Target, Halobacterial output domain-containing protein from Halobacteria: MSTVDSSSTSAADGETSVSFAVVEAVSAAVETPPLELPPLARAIDPDALNALFTDSRPGSQVEFRYAGCVVTVRSDRTVTVSADD

Starting antibody Fv, numbered sequentially along each chain: VH: EVQLLESGGGVVQPGGSLRLSCAASGFTEDDHYTNWVRQAPGRGLEWVSAIEDFGDKTYYADSVKGRFTISRDNSKNTLYLQMNSLRAEDTAVYYCAKAVALWFGDYYGRPMLYWGQGTLVTVSS VL: DIVMTQSPLSLPVTPGEPASISCRSSQSPEERDGRRFLDWYLQKPGQSPQLLIYLASYRLSGVPDRFSGSGSGTDFTLKISRVEAEDVGVYYCMQGSHFPSTFGQGTRLEIK

Structure prediction before any mutation:
């Protein structure tokens, strides 16, 4: 198991898009600009992902595959990106 | 490769009509919006109209609303701009431009990656 | 409509020297999620516009790294670290966060 950690924090007030934080974290991890990544919507519904973490309970997390990576979003809105092996 | 080709420009009198076409080829993924952007001689760029590539939503600048109609023929992979009640200030080169798919879909905030070469519309008496 | 104001409108530059173009918006093109929908386009003489920079700071693939975009709030900048002859043309900023999308007036970069 290997992990390429990326801690990403948007604004603290619940209006923050975790979807944008995911795209930025994956963009950095695979060294590919956002416009050149596959659309996030093909991997996960971005509006649903954002809504899930607006009122999430402590300890909640979501894991999904995107752009050749395994992406984990946690209730504190940290984003972890690791290789999909 | 990806290409956009405008046609249908010409010279018309004020009050006249023209129909512009934008033929698209070489696209392998969904694009969400195609735009018309115009440039009056010696002037800057002005956004005019947009249409969803795979939906029915259309958008117009206030300066053309009610006079211009954007439409799409998916069987020919072609977009049209029907321009009615033309005025001298509509004289411009008209470009079609595609905003490519982003990681989530919203009309706003979409960069226009692909542009055609433009077609000239001249409105003069 | 959001007004985009560029300065300077005319920019003569000696080859090899840096250039800087300012773009100010009447309202911030920043969305609630932090995205800044501010793009830069170059229109070379006799050509259609071409995208250089999107989301304020990301270079399109194939754009030389001497081009950089920056800014926040209502103030944005395009920099060229070392101007080359092929950089001649008119540079436009565009906001895409508020309907309708609007362009700056353009900055004409010329070799002097």
């Amino acid at each position: 198991m290997s992990t390429v950690d990326s801690s990403s924090t948007s604004a603290a007030d619940g209006e923050t898009s975790v979807s944008f934080a995911v795209v930025e974290a994956v963009s950095a991890a695979v060294e590919t600009p956002p416009l050149e990544l596959p659309p996030l919507a093909r991997a996960i519904d971005p509006d649903a992902l954002n809504a899930l973490f607006t009122d999430s309970r402590p300890g909640s997390q979501v894991e999904f595959r995107y752009a050749g990576c395994v992406v984990t979003v946690r209730s504190d809105r940290t984003v972890t990106v690791s290789a999909d092996d | 490769e990806v290409q956009l080709l405008e046609s249908g420009g010409g010279v018309v009198q004020p009050g006249g009509s023209l129909r512009l076409s934008c033929a698209a080829s070489g696209f392998t993924e969904d694009d969400h919006y195609t735009n018309w952007v115009r440039q009056a001689p010696g002037r800057g760029l002005e956004w005019v109209s947009a249409i969803e590539d795979f939906g029915d939503k259309t958008y117009y600048a206030d300066s053309v609303k009610g006079r211009f109609t954007i439409s799409r023929d998916n069987s020919k992979n072609t977009l049209y701009l029907q321009m009615n009640s033309l005025r001298a200030e509509d004289t411009a080169v008209y470009y079609c431009a595609k905003a490519v798919a982003l990681w989530f879909g919203d009309y706003y905030g979409r960069p226009m990656l692909y542009w055609g070469q433009g077609t000239l519309v001249t409105v003069s008496s | 409509d959001i007004v985009m104001t560029q300065s300077p409108l005319s920019l003569p530059v000696t080859p090899g020297e840096p250039a800087s173009i300012s773009c100010r918006s009447s309202q911030s093109p920043e969305e609630r999620d932090g995205r800044r929908f501010l793009d830069w386009y170059l229109q070379k003489p006799g050509q259609s516009p071409q995208l250089l920079i999107y989301l304020a700071s990301y270079r399109l693939s194939g754009v030389p790294d001497r081009f950089s975009g920056s800014g926040s709030g209502t103030d944005f900048t395009l920099k060229i670290s070392r101007v080359e002859a092929e950089d001649v043309g008119v540079y436009y900023c565009m906001q895409g966060s508020h309907f309708p999308s609007t362009f700056g007036q353009g900055t004409r970069l010329e070799i002097k």

All structures and outcomes here were computed predictions, not laboratory measurements.

## Mutant 1

VH L102S and VL Y58Q put polar side chains in CDR-H3 and CDR-L2. The parent, the starting design, could not be placed reliably on the target, so the old residues had no known contacts. For binding, the pair was predicted to be harmful. The mutant's placement was also uncertain, and the parent was kept.

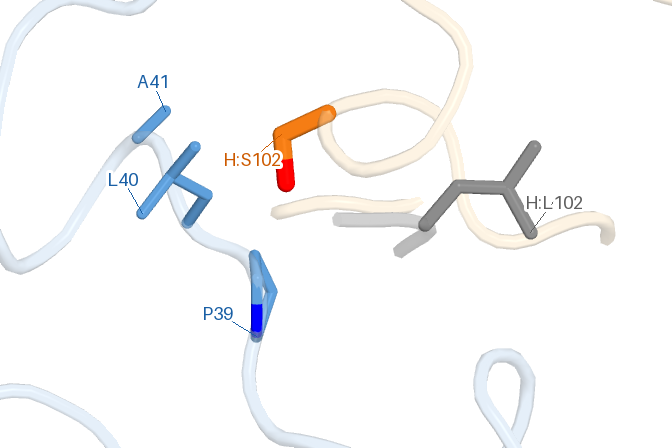
VH L102S near target Pro39, Leu40 and Ala41, with the parent overlaid on the new pose (old side chain gray, new orange, target residues blue). Throughout, dashed lines are the polar contacts of just the one model drawn; a bond that most other predictions lack is treated as absent in the text.

## Mutant 2

VH A101F enlarged a CDR-H3 residue, and VL Y54F removed a framework hydroxyl. Neither position had an assignable partner. Modelling suggested poorer binding to the target. No dependable pose emerged to explain why, and both changes were dropped.

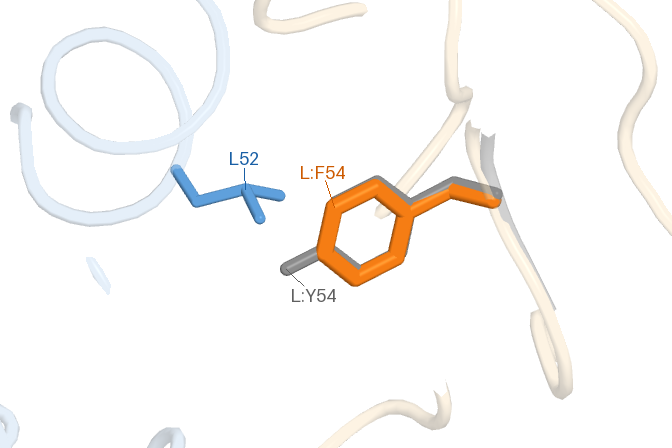
VL Y54F near target Leu52, with the parent overlaid on the new pose.

## Mutant 3

VH D30E lengthened an acid in CDR-H1, while VL D33S/Y54R removed a CDR-L1 acid and added a framework positive charge. The old contacts were unknown. In this mutant, interaction with the target was predicted to be disfavoured. Its position remained unresolved, and the parent stayed.

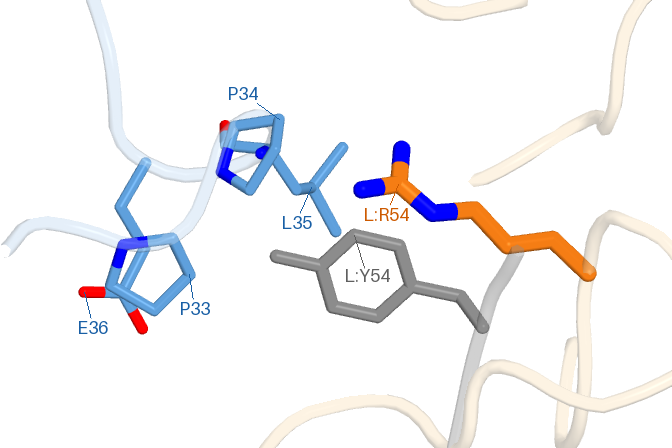
VL Y54R beside target Pro33, Pro34, Leu35 and Glu36.

## Mutant 4

VH E29D/L102A shortened a side chain in each of CDR-H1 and CDR-H3, neither with established contacts. The computed effect on binding was roughly neutral. With both poses uncertain, this said little about what either site tolerated. The parent was retained.

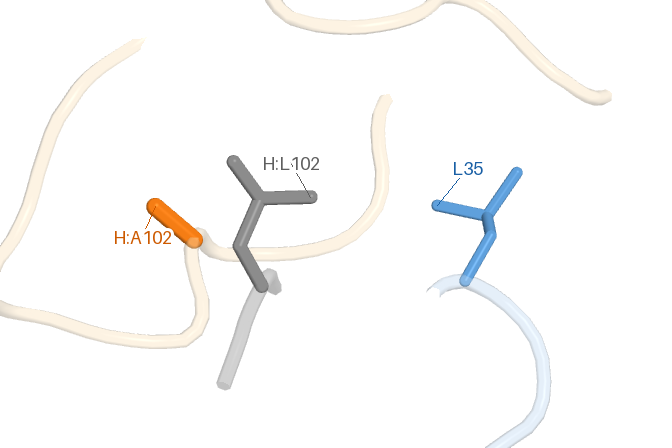
VH L102A beside target Leu35.

## Mutant 5

VL Y54V/Y58G/L60F removed two aromatic rings in and beside CDR-L2 and added another, at positions with no defined partners. Predicted binding dropped. There was still no trustworthy interface from which to read a cause, and the changes were discarded.

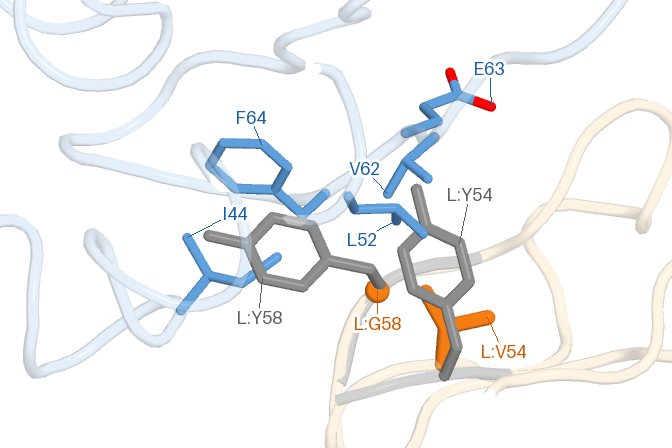
VL Y54V/Y58G near target Ile44, Leu52 and Phe64, with the parent overlaid on the new pose.

## Mutant 6

VH F104Y added a hydroxyl in CDR-H3, and VL Y54T/L55F exchanged a ring for a small polar group and a leucine for a ring. What the old residues touched was unknown. Predicted affinity turned out lower. The unsettled pose offered no explanation, and the parent was kept.

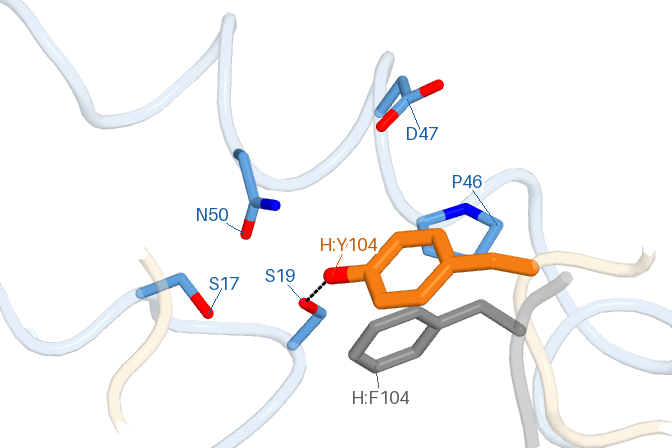
VH F104Y near target Ser19, Pro46, Asp47 and Asn50.

## Mutant 7

VH D30E/W103I/P111V combined the longer CDR-H1 acid with two branched hydrophobic residues in CDR-H3, again without known parent contacts. For predicted binding, the set was about inconsequential. Contacts did appear: VH Glu30 formed a salt bridge with target Arg42, and VH Ile103 lay against target Val23 and Pro34, with a backbone-to-backbone hydrogen bond to Leu40. VH Val111 had no lasting partner. These contacts brought no overall gain, so the parent stayed.

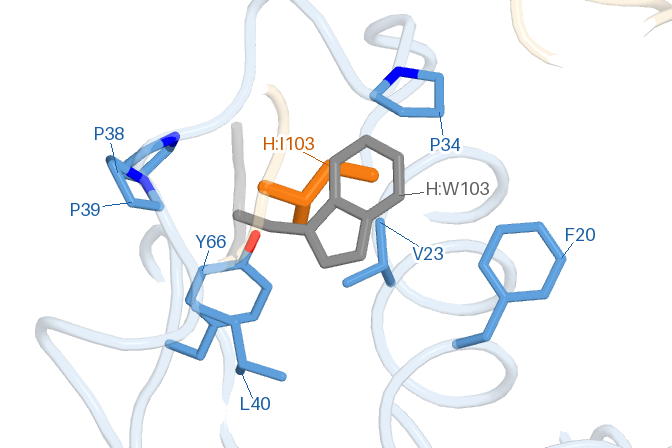
VH W103I among target Val23, Pro34, Leu40 and their neighbours.

## Mutant 8

VH L102I moved a side-chain branch in CDR-H3, and VL R32Y replaced a CDR-L1 charge with a ring. Neither old residue had a defined contact. Modelling suggested essentially unchanged binding. The mutant could not be positioned with confidence either, and was set aside.

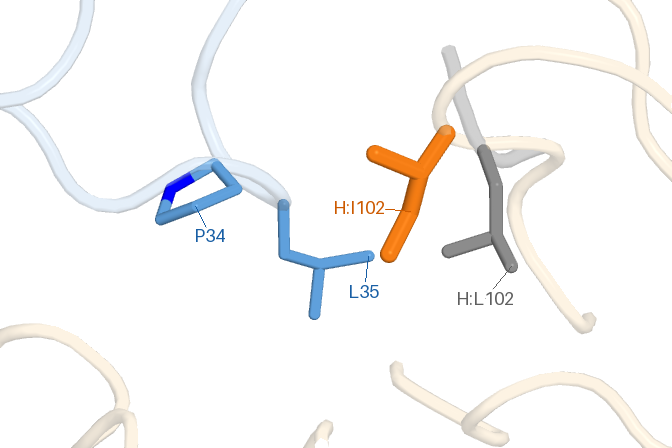
VH L102I beside target Pro34 and Leu35.

## Mutant 9

VL G34S/L60I gave a CDR-L1 glycine a small side chain and reshaped a CDR-L2 leucine, both without known partners. Interaction with the target was predicted to be favoured, and this mutant became the parent. It had a defined pose, although VL Ser34 made no consistent contact and VL Ile60 only grazed target Leu35. Serine may have restrained the loop, but the changes were not separated and their own contacts explained little.

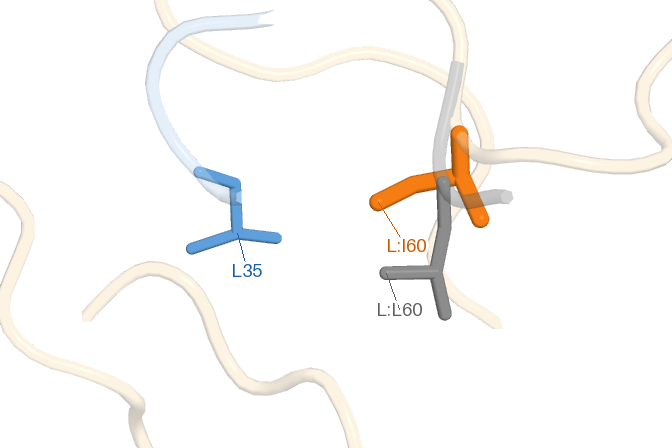
VL L60I beside target Leu35.

## Mutant 10

VL R32T/Y58D altered two contacting residues. VL Arg32 had hydrogen-bonded to the backbone of target Gly14 and rested against Glu15, close to the like-charged Arg77. VL Tyr58 had hydrogen-bonded to target Glu24 and leaned on Pro34. The computed effect on binding was strongly negative, and the parent was kept. The pose was no longer reliable. Aspartate probably lost the ring's packing and faced repulsion from Glu24, though the shorter residue at VL 32 could also have contributed.

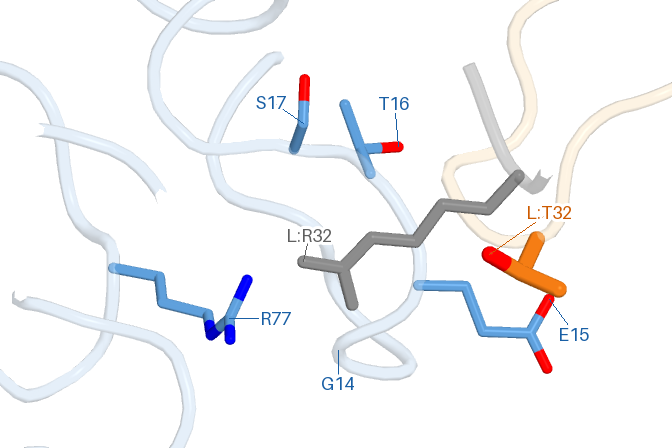
VL R32T near target Gly14, Glu15 and Arg77.

## Mutant 11

VH Y107D added an acid to CDR-H3, and VL E30P replaced one in CDR-L1 with proline. Neither old residue had touched the target consistently. Predicted binding rose, and both changes were carried forward. The new residues also lacked stable contacts, but VH Trp103 now met target Ala41, and VH Phe104 settled against target Phe20 and Val23. VL Arg35 lost its salt bridge with target Glu15. The benefit was probably indirect, through loop shape and added hydrophobic packing.

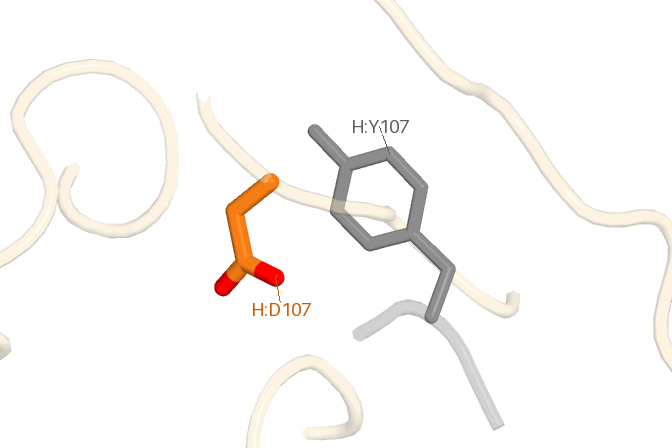
VH Y107D, with the parent overlaid on the new pose and no target residue near enough to draw.

## Mutant 12

VH D31Y/D106E changed two aspartates. Asp31 in CDR-H1 had no regular partner, and Asp106 in CDR-H3 had brushed target Ser17. Predicted affinity came out lower, so the parent stayed. Neither new residue held a contact, and VH Trp103 lost its packing with target Ala41. CDR-H3 may have shifted, but the cause could not be assigned to either change.

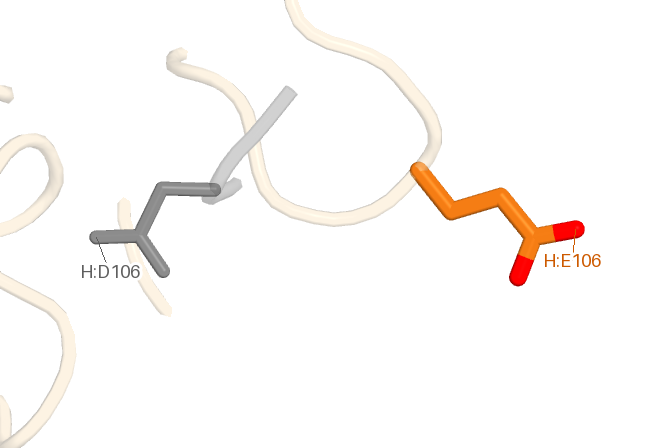
VH D106E, with the parent overlaid on the new pose and no target residue within drawing range.

## Mutant 13

VL L55W/S61N enlarged two CDR-L2 residues. Leu55 had sat against target Phe20 and Pro34, while Ser61 had just reached target Glu36. For binding, the pair was predicted to be very harmful, and it was discarded. Both new residues kept the same partners. VL Arg32 gained a salt bridge with target Asp13 and VL Asp33 met target Thr16, while VH Trp103 lost target Ala41. The contacts alone did not explain so large a fall; tryptophan may have been too bulky for the leucine's space.

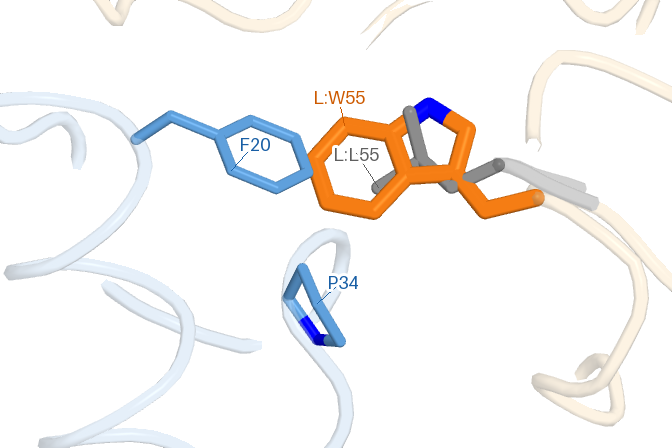
VL L55W against target Phe20 and Pro34.

## Mutant 14

VH W103N/L113V shrank two CDR-H3 residues, and VL D33T removed a CDR-L1 charge. VH Trp103 had contacted target Ala41, Pro46 and Asp47, whereas VH Leu113 had no persistent partner. VL Asp33 had hydrogen-bonded to the side chain and backbone of target Ser17 and touched Phe20. Modelling suggested better binding, making this the new parent.

VH Asn103 only skimmed target Leu40, Ala41 and Pro46, and VL Thr33 lightly met target Gly14 to Ser17. VL Arg32 lost target Thr16. However, VH Val113 now nestled against target Leu35, and VL Ser34 against target Phe20. Together, the changes may have allowed a closer fit around these two hydrophobic side chains.

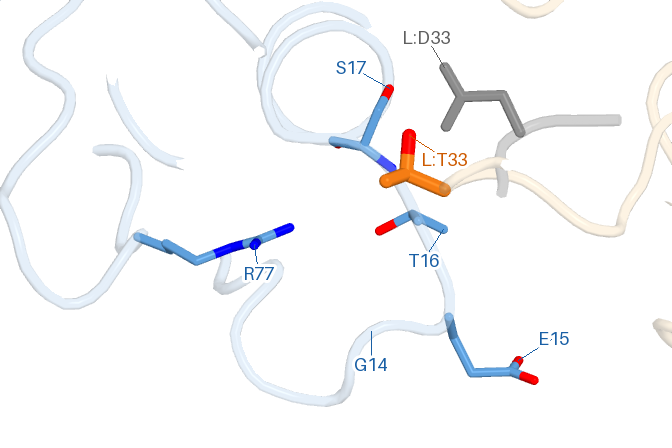
VL D33T beside target Gly14, Glu15, Thr16 and Ser17, with the parent overlaid on the new pose.

## Mutant 15

VH L102I/N103T was combined with VL Y54F. VH Leu102 had contacted target Leu35, and VH Asn103 had grazed target Leu40, Ala41 and Pro46. VL Tyr54 had covered target Pro34 and Leu35 and hydrogen-bonded to the Leu35 backbone. Interaction was predicted to be strongly disfavoured, and the parent stayed. No dependable pose remained. Phenylalanine lacks the hydroxyl that probably made that bond, although two adjacent β-branched residues might also have distorted CDR-H3.

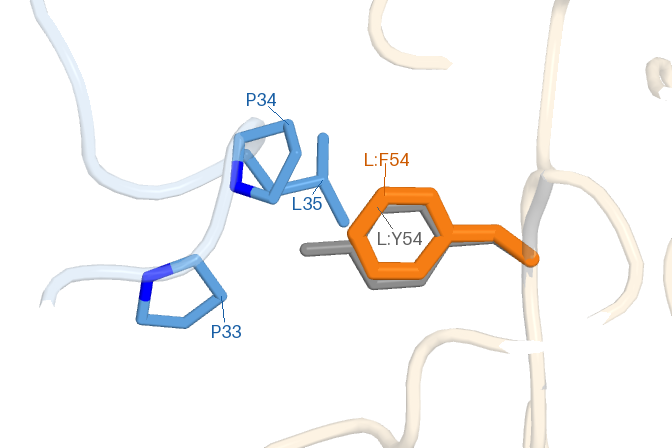
VL Y54F beside target Pro33, Pro34 and Leu35, with the mutant overlaid on the parent's pose.

## Mutant 16

VH D30E/P111V revisited two changes from mutant 7. Asp30 had made slight contact with target Arg42, and Pro111 had rested on target Leu35. The computed effect on binding was about neutral, and neither was kept. VH Glu30 lay against target Pro39, VH Val111 only brushed target Leu35, and VH Asp107 gained a hydrogen bond to target Ser17. Small gains and losses may have cancelled.

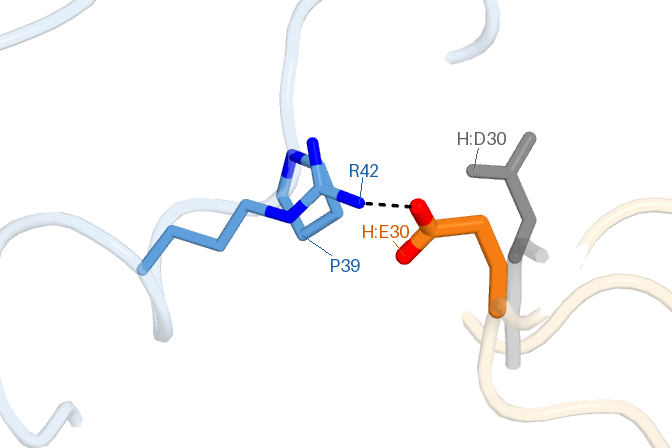
VH D30E near target Pro39 and Arg42.

## Mutant 17

VH D30E/D106E lengthened two acids. Asp30 had grazed target Arg42, while Asp106 had made a backbone hydrogen bond to target Asp47, with their negative charges close together. Predicted binding stayed about level, so the parent was retained. VH Glu30 had no regular contact, and VH Glu106 kept the bond without the close charge pairing. That relief brought no evident net benefit.

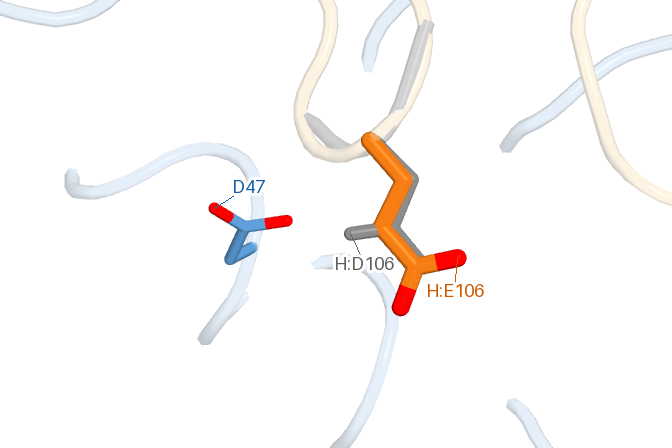
VH D106E beside target Asp47.

## Mutant 18

VL T33D/S34R restored the original CDR-L1 aspartate and placed arginine next to it. Thr33 had lightly touched target Gly14 to Ser17, and Ser34 had fitted against target Phe20. Predicted affinity turned out far lower, and the parent was kept.

VL Asp33 contacted target Thr16 and Phe20 and hydrogen-bonded to Ser17, but VL Arg34 found no stable partner. VL Arg32 gained a salt bridge with target Asp13, and VH Phe104 traded packing on target Ser19 for a backbone hydrogen bond. VL Arg36 lost target Phe20, and VH Val113 lost target Leu35. Since aspartate had been present in earlier improved parents, the long arginine was the likelier cause, perhaps by disrupting the fit around Phe20.

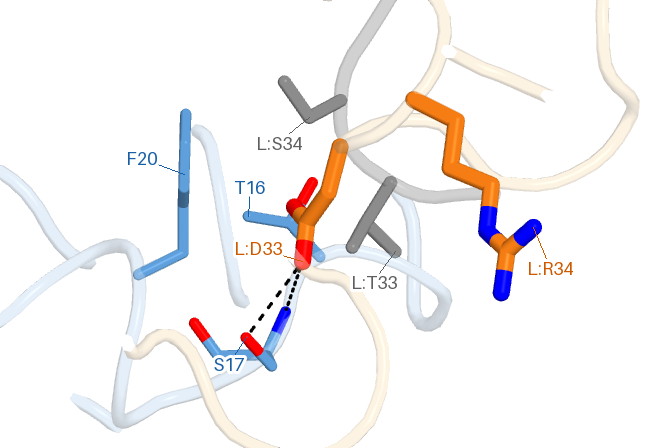
VL T33D/S34R near target Thr16, Ser17 and Phe20, with the parent overlaid on the new pose.

## Best design

Mutant 14 was the best overall, carrying VH W103N/Y107D/L113V and VL E30P/D33T/G34S/L60I. Its predicted binding was far better than that of the starting design, and its interface was modelled with confidence.

Final sequence: VH: EVQLLESGGGVVQPGGSLRLSCAASGFTEDDHYTNWVRQAPGRGLEWVSAIEDFGDKTYYADSVKGRFTISRDNSKNTLYLQMNSLRAEDTAVYYCAKAVALNFGDDYGRPMVYWGQGTLVTVSS VL: DIVMTQSPLSLPVTPGEPASISCRSSQSPPERTSRRFLDWYLQKPGQSPQLLIYLASYRISGVPDRFSGSGSGTDFTLKISRVEAEDVGVYYCMQGSHFPSTFGQGTRLEIK

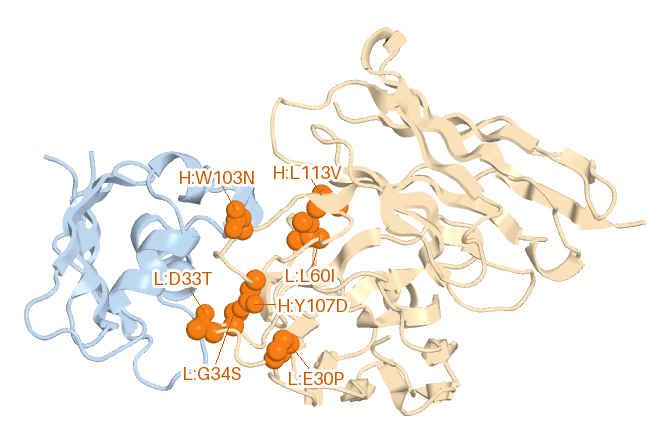
The whole final complex, with the target pale blue, the binder pale orange and side chains that differ from the start as orange spheres.

## What the target wanted

The predictions favoured a close hydrophobic fit around target Phe20, Pro34 and Leu35. Leu35 was met by the aliphatic side chains of VH Val100, Leu102, Pro111 and Val113. Phe20 was surrounded by VL Ser34, Arg36 and Leu55 and by the ring of VH Phe104, which also reached target Ser19 and Val23. A small residue at VL 34 and a medium hydrophobic one at VL 55 appeared to suit this space.

Tyrosine was favoured at VL 54 and 58, where both residues touched target Pro34 and added hydrogen bonds, to the Leu35 backbone and to Glu24 respectively. Every mutant replacing either had poorer predicted binding, though always with other changes present. Further polar support came from the salt bridge between VL Arg36 and target Glu24, hydrogen bonds from VL Ser72 and the VL Arg35 backbone to target Glu15, and backbone hydrogen bonds linking VH Phe104 and Asp106 to target Asn50 and Asp47.

With the caveat that no change was tested alone, the predictions argued against bulk at VL 34 or 55, an acid at VL 58, and loss of the VL 54 hydroxyl. Lengthening the VH 30 acid offered no evident gain, and new peripheral salt bridges did not rescue mutants altered beside Phe20.